The target was a transcription regulator PadR N-terminal domain-containing protein, modelled with this sequence: MNDLLTKMFFGGFVRMHILYHATKEDIFGVEMMEELARHGYEVGPGTLYPMLQKLEGAGYLTSQSAIVAGKTRRYYRATPEGAAALEAAKAKLGELVKEVIDDKPPRPSIKADRRSSPEGGKAPIDGEMS

The starting design was a 92-residue minibinder: SRELRRLERELRRVERQWERIMAGPDRATRRERRSLRRDIKDLRRDFSEELRRLRRARRRGEDAEREIAQAQLARIALVFMQIGLIFEFDGD

A model of the two together, with the target as the first chain:
């Protein structure tokens, strides 16, 4: 379970973390690896840079070269599309937290097409939530 | 419980498919991404139903707290897999 949970958080957490920082500042891969390590994720260049390239290829990041301490280094910045993808991902996470952790039932639709088939039809009638 | 272990096995199957798609050199087809998204949605529904069942058992004084926590963590992991699909396929 522990290794499974680490793997399942990896892609989503790392991408959200990358985009979060890239919306606030220009980021370099080394700094991002250090930040992820502070959260207990060991992400090396062979994993991080393909992920950055995928995000750039999808239009969520742009990159430029800069001279830092006499060396050419690439830094990344979020695009407006990347910021929007981050907000969509945060909304998905927020829905899960609200429904599962806060124990709030899904808000029933007020329109007439409220499902009669049991979306939760195993439970709602005999087991209302407190 | 037997139901939670079944759901965990299905989660590992979907995880392997997700890892192949997200980490491989070739990009997944639109059909593969739709199928994986559907599998994640179905698993999320099943964990939600199991979580409700465990919460009812807790209210009746049955010991379900560890299984509730495990199911909640698994649901969170499924959301992160969905988030990864958003970044791979621009939200469709």
């Amino acid at each position: 379970m522990n290794d499974l949970l680490t793997k399942m958080f990896f892609g989503g957490f790392v991408r959200m973390h990358i985009l979060y920082h890239a919306t606030k500042e220009d980021i370099f891969g080394v700094e991002m690896m250090e930040e992820l390590a502070r959260h207990g994720y060991e992400v090396g260049p062979g994993t991080l840079y393909p992920m950055l390239q995928k995000l750039e290829g999808a239009g969520y990041l742009t990159s430029q070269s800069a001279i830092v301490a006499g060396k050419t280094r690439r830094y990344y910045r979020a695009t407006p599309e990347g910021a929007a993808a981050l907000e969509a991902a945060k909304a998905k996470l927020g829905e899960l937290v609200k429904e599962v952790i806060d124990d709030k039932p899904p808000r029933p639709s007020i329109k007439a097409d409220r499902r009669s088939s049991p979306e939760g039809g195993k439970a709602p009638i005999d087991g209302e939530m407190s | 419980s037997r139901e939670l272990r079944r759901l965990e096995r299905e989660l590992r199957r979907v995880e392997r498919q997700w890892e192949r798609i997200m980490a491989g050199p070739d990009r997944a087809t639109r059909r593969e991404r739709r199928s994986l998204r559907r599998d994640i949605k179905d698993l999320r529904r099943d964990f939600s139903e199991e979580l409700r069942r465990l919460r009812r058992a807790r209210r009746r004084g049955e010991d379900a707290e560890r299984e509730i926590a495990q199911a909640q963590l698994a649901r969170i992991a499924l959301v992160f897999m969905q988030i990864g699909l958003i970044f791979e396929f621009d939200g469709d």

The site of interest was mostly helical. It included target residues from L4 to L19, a patch made up of K54, A58 and Y60, and a stretch from A85 to D103 where nonpolar and charged side chains mingled.

All structures and outcomes here were computed rather than measured, with shifts in binding reflecting how a structure prediction model rated each interface. Each mutant carried one change to the binder and was compared with the parent sequence, the best design up to that point.

## R55Q in helix 2

R55Q replaced an arginine with neutral glutamine. The starting design could not be placed reliably on the target, so R55 had no assignable contacts. The change was predicted to be deleterious. The mutant's placement was also uncertain, leaving no structural explanation.

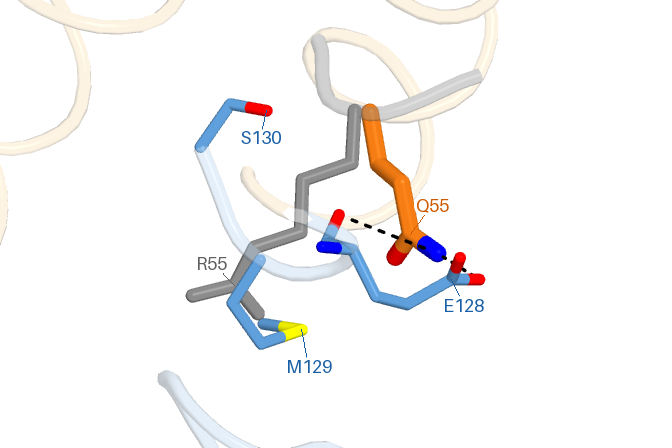
R55Q, with the old binder laid onto the new pose, showing the old side chain in gray, the new one in orange, and target residues E128, M129 and S130 in blue. Here and below, any dashes link polar atoms that lie close in one sampled model; the text follows the consensus of the predictions, so the two can differ.

## L51K in helix 2

L51K put a charged lysine in place of a leucine whose partners were likewise unknown. This mutant was expected to be a weaker binder. Without a dependable complex, the loss could not be traced to any contact.

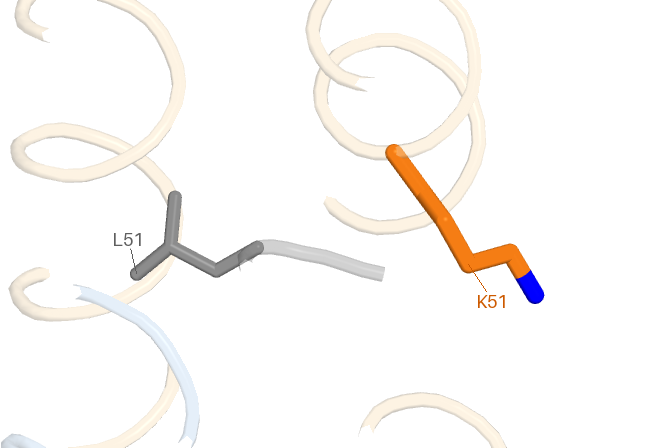
L51K, with the old binder overlaid on the new pose and no target residue near enough to draw.

## Q72K in helix 3

Q72K added a positive charge at a glutamine with no established contacts. It was computed to be unfavorable, and the starting design remained the parent sequence. Again, no clear binding mode emerged to suggest why.

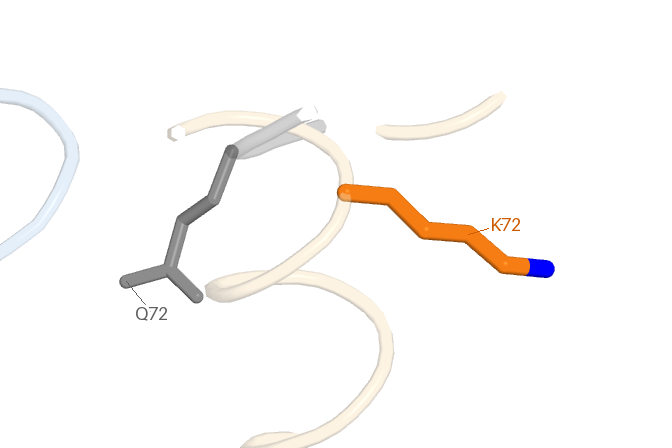
Q72K, with the old binder superimposed on the new pose and no target residue within drawing range.

## D90P in the C-terminal loop

D90P exchanged an aspartate, also without known partners, for proline. The change was predicted to boost binding greatly and was carried forward. The binder now adopted a well-defined pose, with P90 resting against target A58 and Y60. Proline restricts the backbone and offers a nonpolar ring, so it may have steadied the loop while suiting this patch better than a charged side chain did.

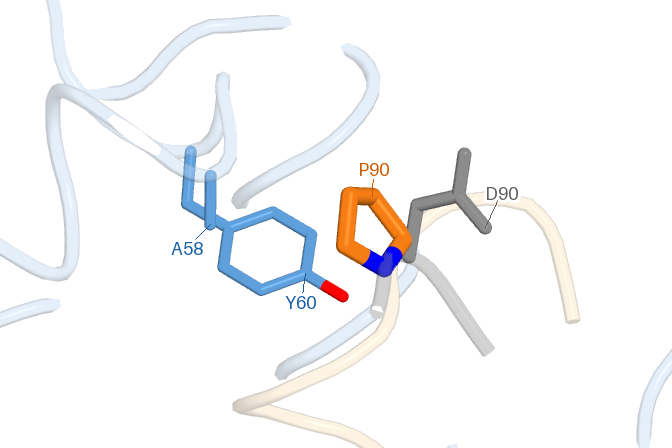
D90P beside target residues A58 and Y60.

## E15R in helix 1

E15R reversed the charge of a glutamate that lay against target L4. The mutant was expected to bind more weakly than the parent sequence. R15 of the binder still reached L4, but binder W18 lost that same leucine, and binder F80 lost target F13. The longer side chain may have disturbed the fit of these aromatic residues.

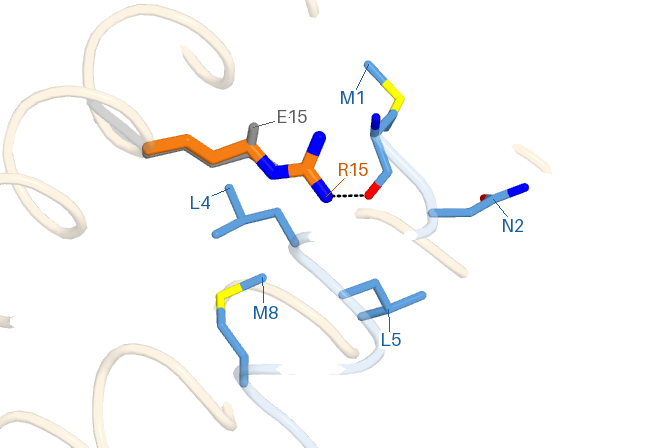
E15R with target residues M1, N2, L4, L5 and M8.

## V79I in helix 3

V79I added one carbon to a valine that touched target K92 and L96. This was predicted to diminish binding. Isoleucine kept both partners, but the binder shifted, bringing its S48 to target P106 and its I76 to target V100. The extra bulk perhaps pushed the helix out of a better fit, despite those added contacts.

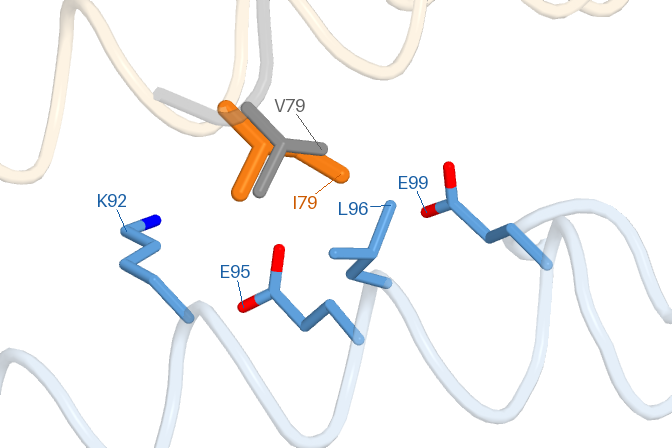
V79I with target residues K92, E95, L96 and E99.

## M81R in helix 3

M81R introduced arginine where a methionine leaned on target M8. The change was computed to be highly unfavorable. The binder no longer had a reliable pose, plausibly because a charged group was poorly tolerated against this nonpolar surface.

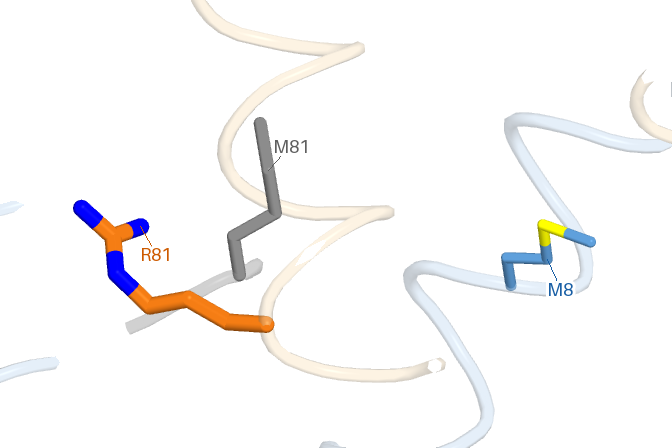
M81R next to target residue M8.

## F87Y in helix 3

F87Y added a hydroxyl to a ring nestled among target R15, M16, L19, Y60, A85 and A89. Predicted binding fell sharply, and the model could no longer place the binder with confidence. The largely nonpolar pocket may have had neither room nor a suitable hydrogen-bond partner for the hydroxyl.

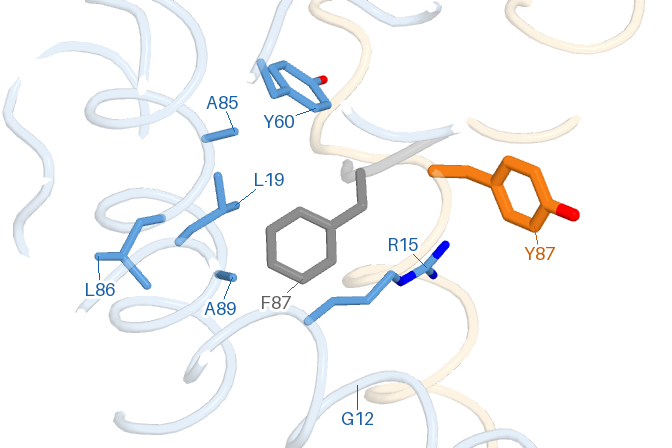
F87Y laid onto the earlier design's pose, among target residues including R15, L19, Y60, A85 and A89.

## E88L in helix 3

E88L substituted leucine for a glutamate that formed a salt bridge with target K54. The prediction was deleterious. Leucine still touched K54, and the pose moved: binder L11 met target L4, binder E19 met target K7, and binder I21 made a backbone hydrogen bond to K54, while binder W18 left L4. The new contacts apparently did not make up for the lost charge pair.

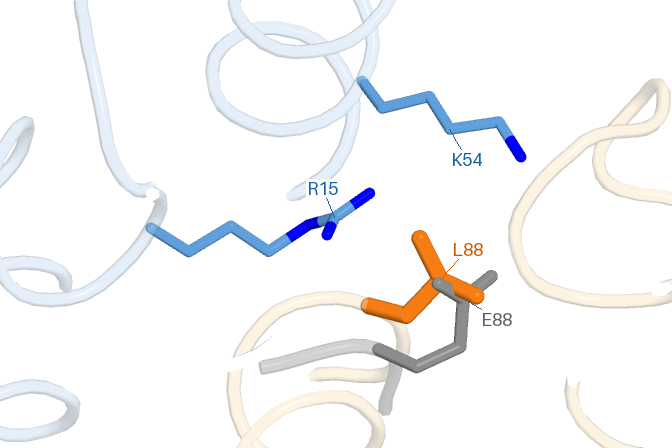
E88L with target residues R15 and K54.

## R45H in helix 2

R45H placed histidine at an arginine that had no consistent contact with the target. It was predicted to be neutral and was not kept. The pose shifted, but histidine found no lasting partner either, suggesting that the position contributed little to the interface.

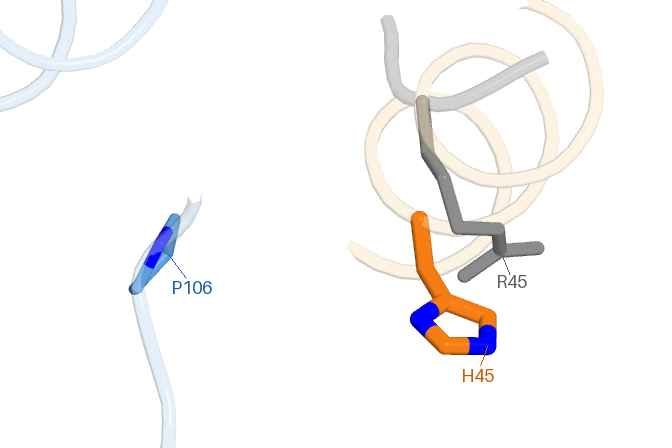
R45H with target residue P106.

## F87A in helix 3

F87A removed the ring that sat among target R15, M16, L19, Y60, A85 and A89. The mutant was expected to be a much weaker binder, and its placement became uncertain. Alanine presumably left the pocket empty. Together with F87Y, this pointed to a need for a side chain that was both large and nonpolar at its tip.

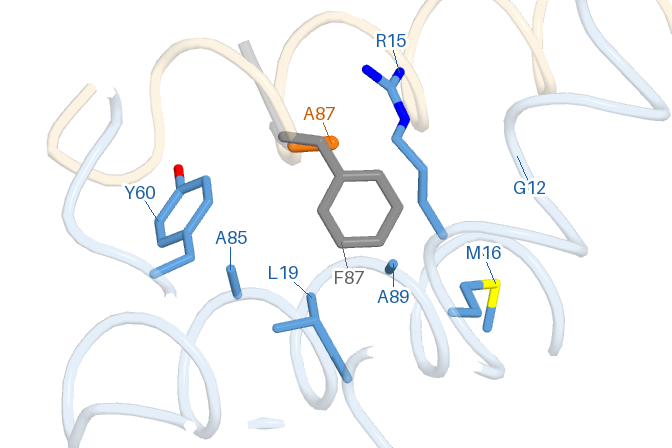
F87A laid onto the earlier design's pose, with target residues including R15, M16, L19, Y60, A85 and A89.

## I86Q in helix 3

I86Q swapped in glutamine for an isoleucine that contacted target A85 and A88 and made a backbone hydrogen bond to target Y60. The change was predicted to be strongly deleterious, and no trustworthy pose remained. Alanine methyl groups offer little to a polar amide, so this surface probably favored the hydrocarbon side chain.

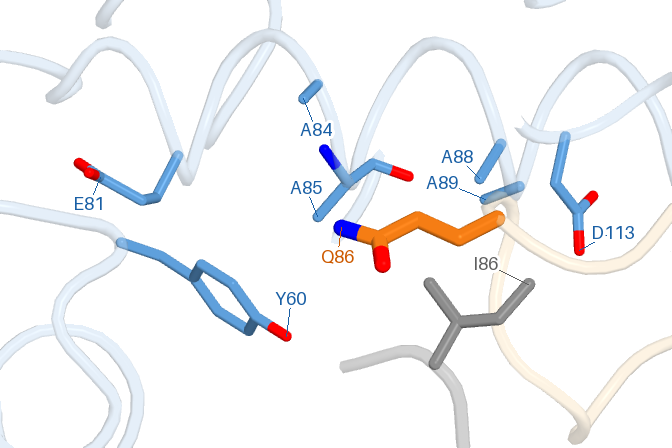
I86Q overlaid on the earlier design's pose, near target residues including Y60, A85 and A88.

## G84M in helix 3

G84M gave a long side chain to a glycine that only grazed target R15. It was computed to be favorable and joined D90P in the parent sequence. Methionine lay across target G11, G12 and R15. As the pose adjusted, binder L11 and A77 reached target L4 and binder I76 reached target L5, while binder W18 lost L4 and binder F87 lost target Y60.

Glycines leave a shallow hollow on a helix, and methionine may have filled the one on the target. It also favors helical structure more than glycine does, which could have helped.

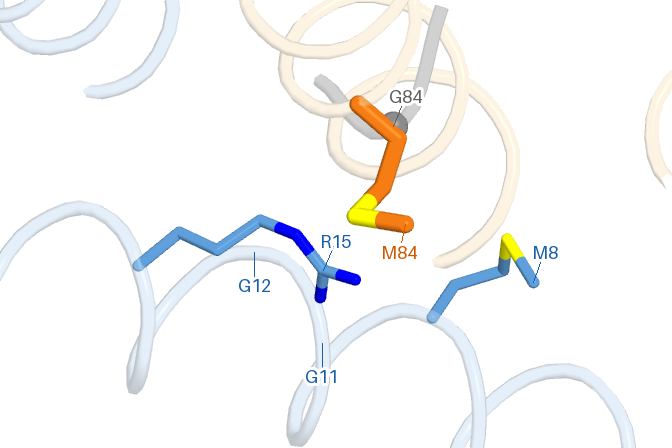
G84M with target residues M8, G11, G12 and R15.

## R75L in helix 3

R75L put leucine in place of an arginine that lay against target E99 and formed a salt bridge with it. The mutant was expected to be a stronger binder and became the parent sequence. Leucine contacted target V100 instead, and binder R55 gained a hydrogen bond to the backbone of E99. Elsewhere, binder W18 and E19 met target L4 as binder L11 left it, and binder L73 and I76 lost target L5.

A nonpolar contact may have been worth more here than the salt bridge, although the wider rearrangement could also have contributed.

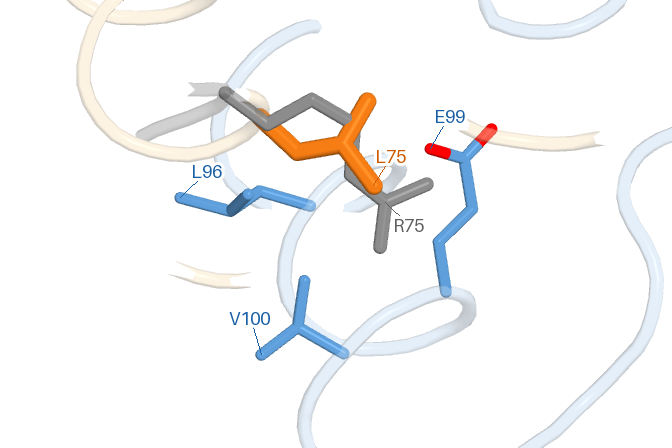
R75L with target residues L96, E99 and V100.

## W18Y in helix 1

W18Y exchanged a tryptophan touching target L4 and M8 for a smaller aromatic residue. This change was predicted to be beneficial and was retained. Tyrosine kept both partners, and binder I83 gained a contact with target L93. The smaller ring may have let helix 3 settle more closely against the target.

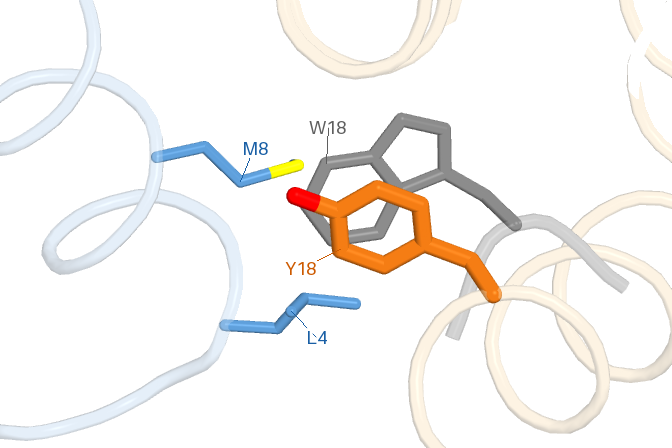
W18Y beside target residues L4 and M8.

## F80V in helix 3

F80V shortened a side chain that reached target M8, F9, G12, F13 and L93. It was predicted to diminish binding severely. Valine held on to only M8 and F9. The phenylalanine ring had bridged two target helices, a span that valine was probably too small to cover.

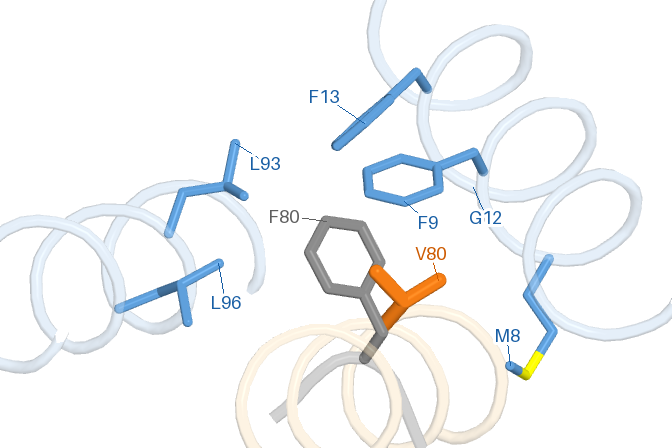
F80V among target residues M8, F9, G12, F13, L93 and L96.

## I68R in helix 3

I68R introduced a charge at an isoleucine with no persistent target contact. The result was computed to be very unfavorable, and the binder lost its well-defined placement. Direct contacts did not explain this. One possibility was that isoleucine supported the binder's own helical bundle.

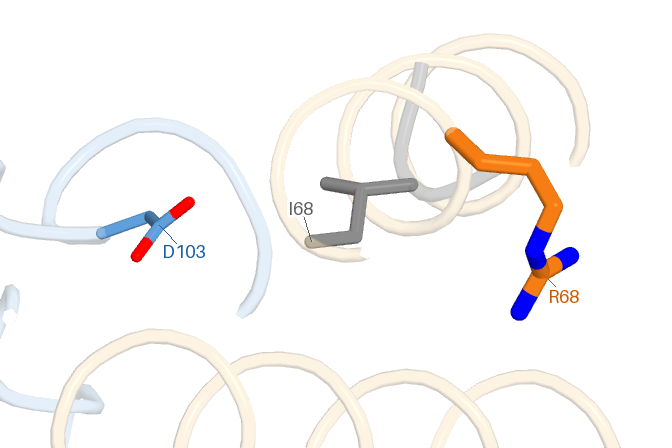
I68R laid onto the earlier design's pose, with target residue D103.

## E3R in helix 1

E3R reversed a charge near the binder's N terminus, where glutamate had no regular partner on the target. Predicted binding was essentially unchanged, and the parent sequence stayed as it was. Arginine made no steady contact either, consistent with a position outside the interface.

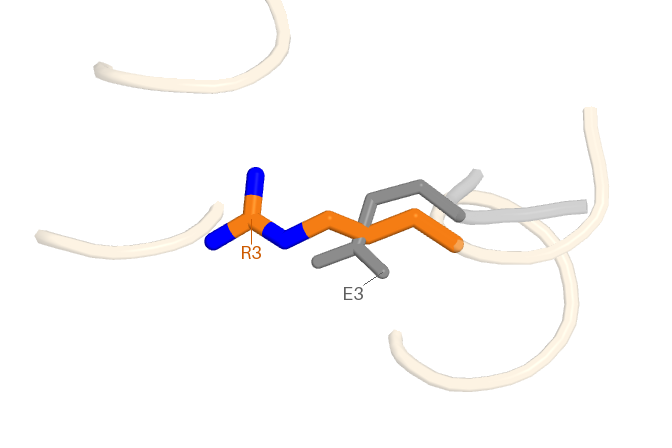
E3R, with no target residue close enough to be shown.

## E15D in helix 1

E15D kept the negative charge but shortened the glutamate that contacted target L4. A weaker binder was predicted. Aspartate still touched L4, but binder Y18 and E19 no longer did. New contacts joined binder L11, L73 and M81 to target M1, L5 and L4, respectively. Since both arginine and aspartate fared worse here, glutamate's particular length and shape may have mattered, beyond its charge alone.

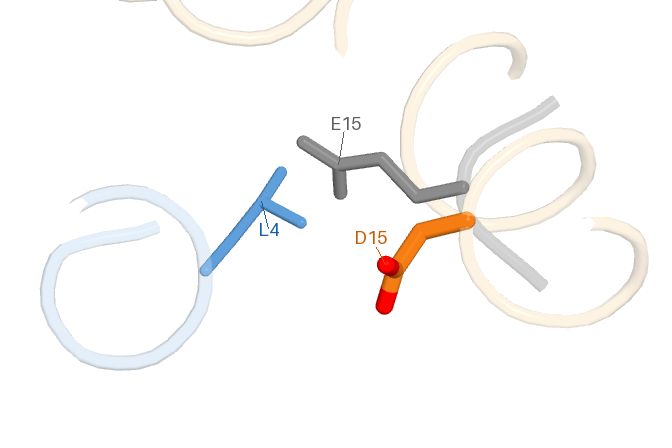
E15D next to target residue L4.

## The overall best design

The top-ranked design combined D90P, G84M, R75L and W18Y. It had a confidently modelled interface and was expected to be a far stronger binder than the starting design.

Its sequence was: SRELRRLERELRRVERQYERIMAGPDRATRRERRSLRRDIKDLRRDFSEELRRLRRARRRGEDAEREIAQAQLALIALVFMQIMLIFEFPGD

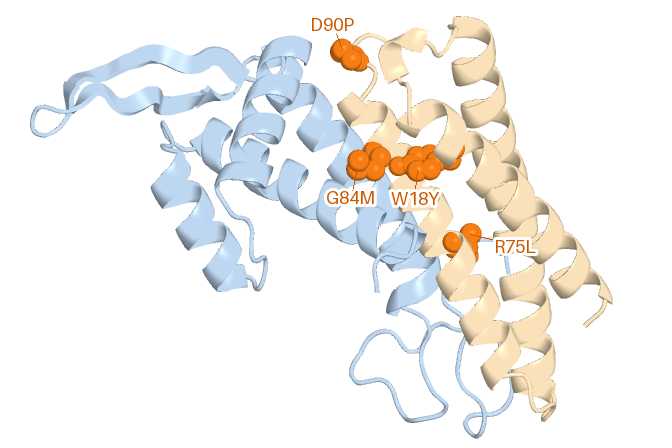
The whole final complex, with the target in pale blue, the binder in pale orange, and side chains that differ from the start as orange spheres.

## What this target wanted from a binder

The predictions favored a mostly nonpolar face on binder helix 3, built around two phenylalanines. F80 spanned target M8, F9, G12, F13 and L93, while F87 filled the pocket near target M16, L19, A85 and A89. Around them, the preferred binder residues were a compact valine at 79, methionines at 81 and 84, isoleucine at 86, and leucine at 75 facing target V100.

At the edges, the models favored proline at binder position 90 against target A58 and Y60, along with tyrosine at 18 and glutamate at 15 near target L4. Glutamate was preferred to leucine at 88, where it had paired with target K54 when tested. In the final model, binder R44 formed a salt bridge with target E95, and binder R55 and R58 did so with target D103, though no mutant isolated the value of those pairs.

The changes to avoid most, by these predictions, were shrinking either phenylalanine, adding a hydroxyl at binder position 87, and putting a charged or polar side chain at 81 or 86. Arginine at 68 was also strongly disfavored, even though the isoleucine it replaced made no steady contact with the target.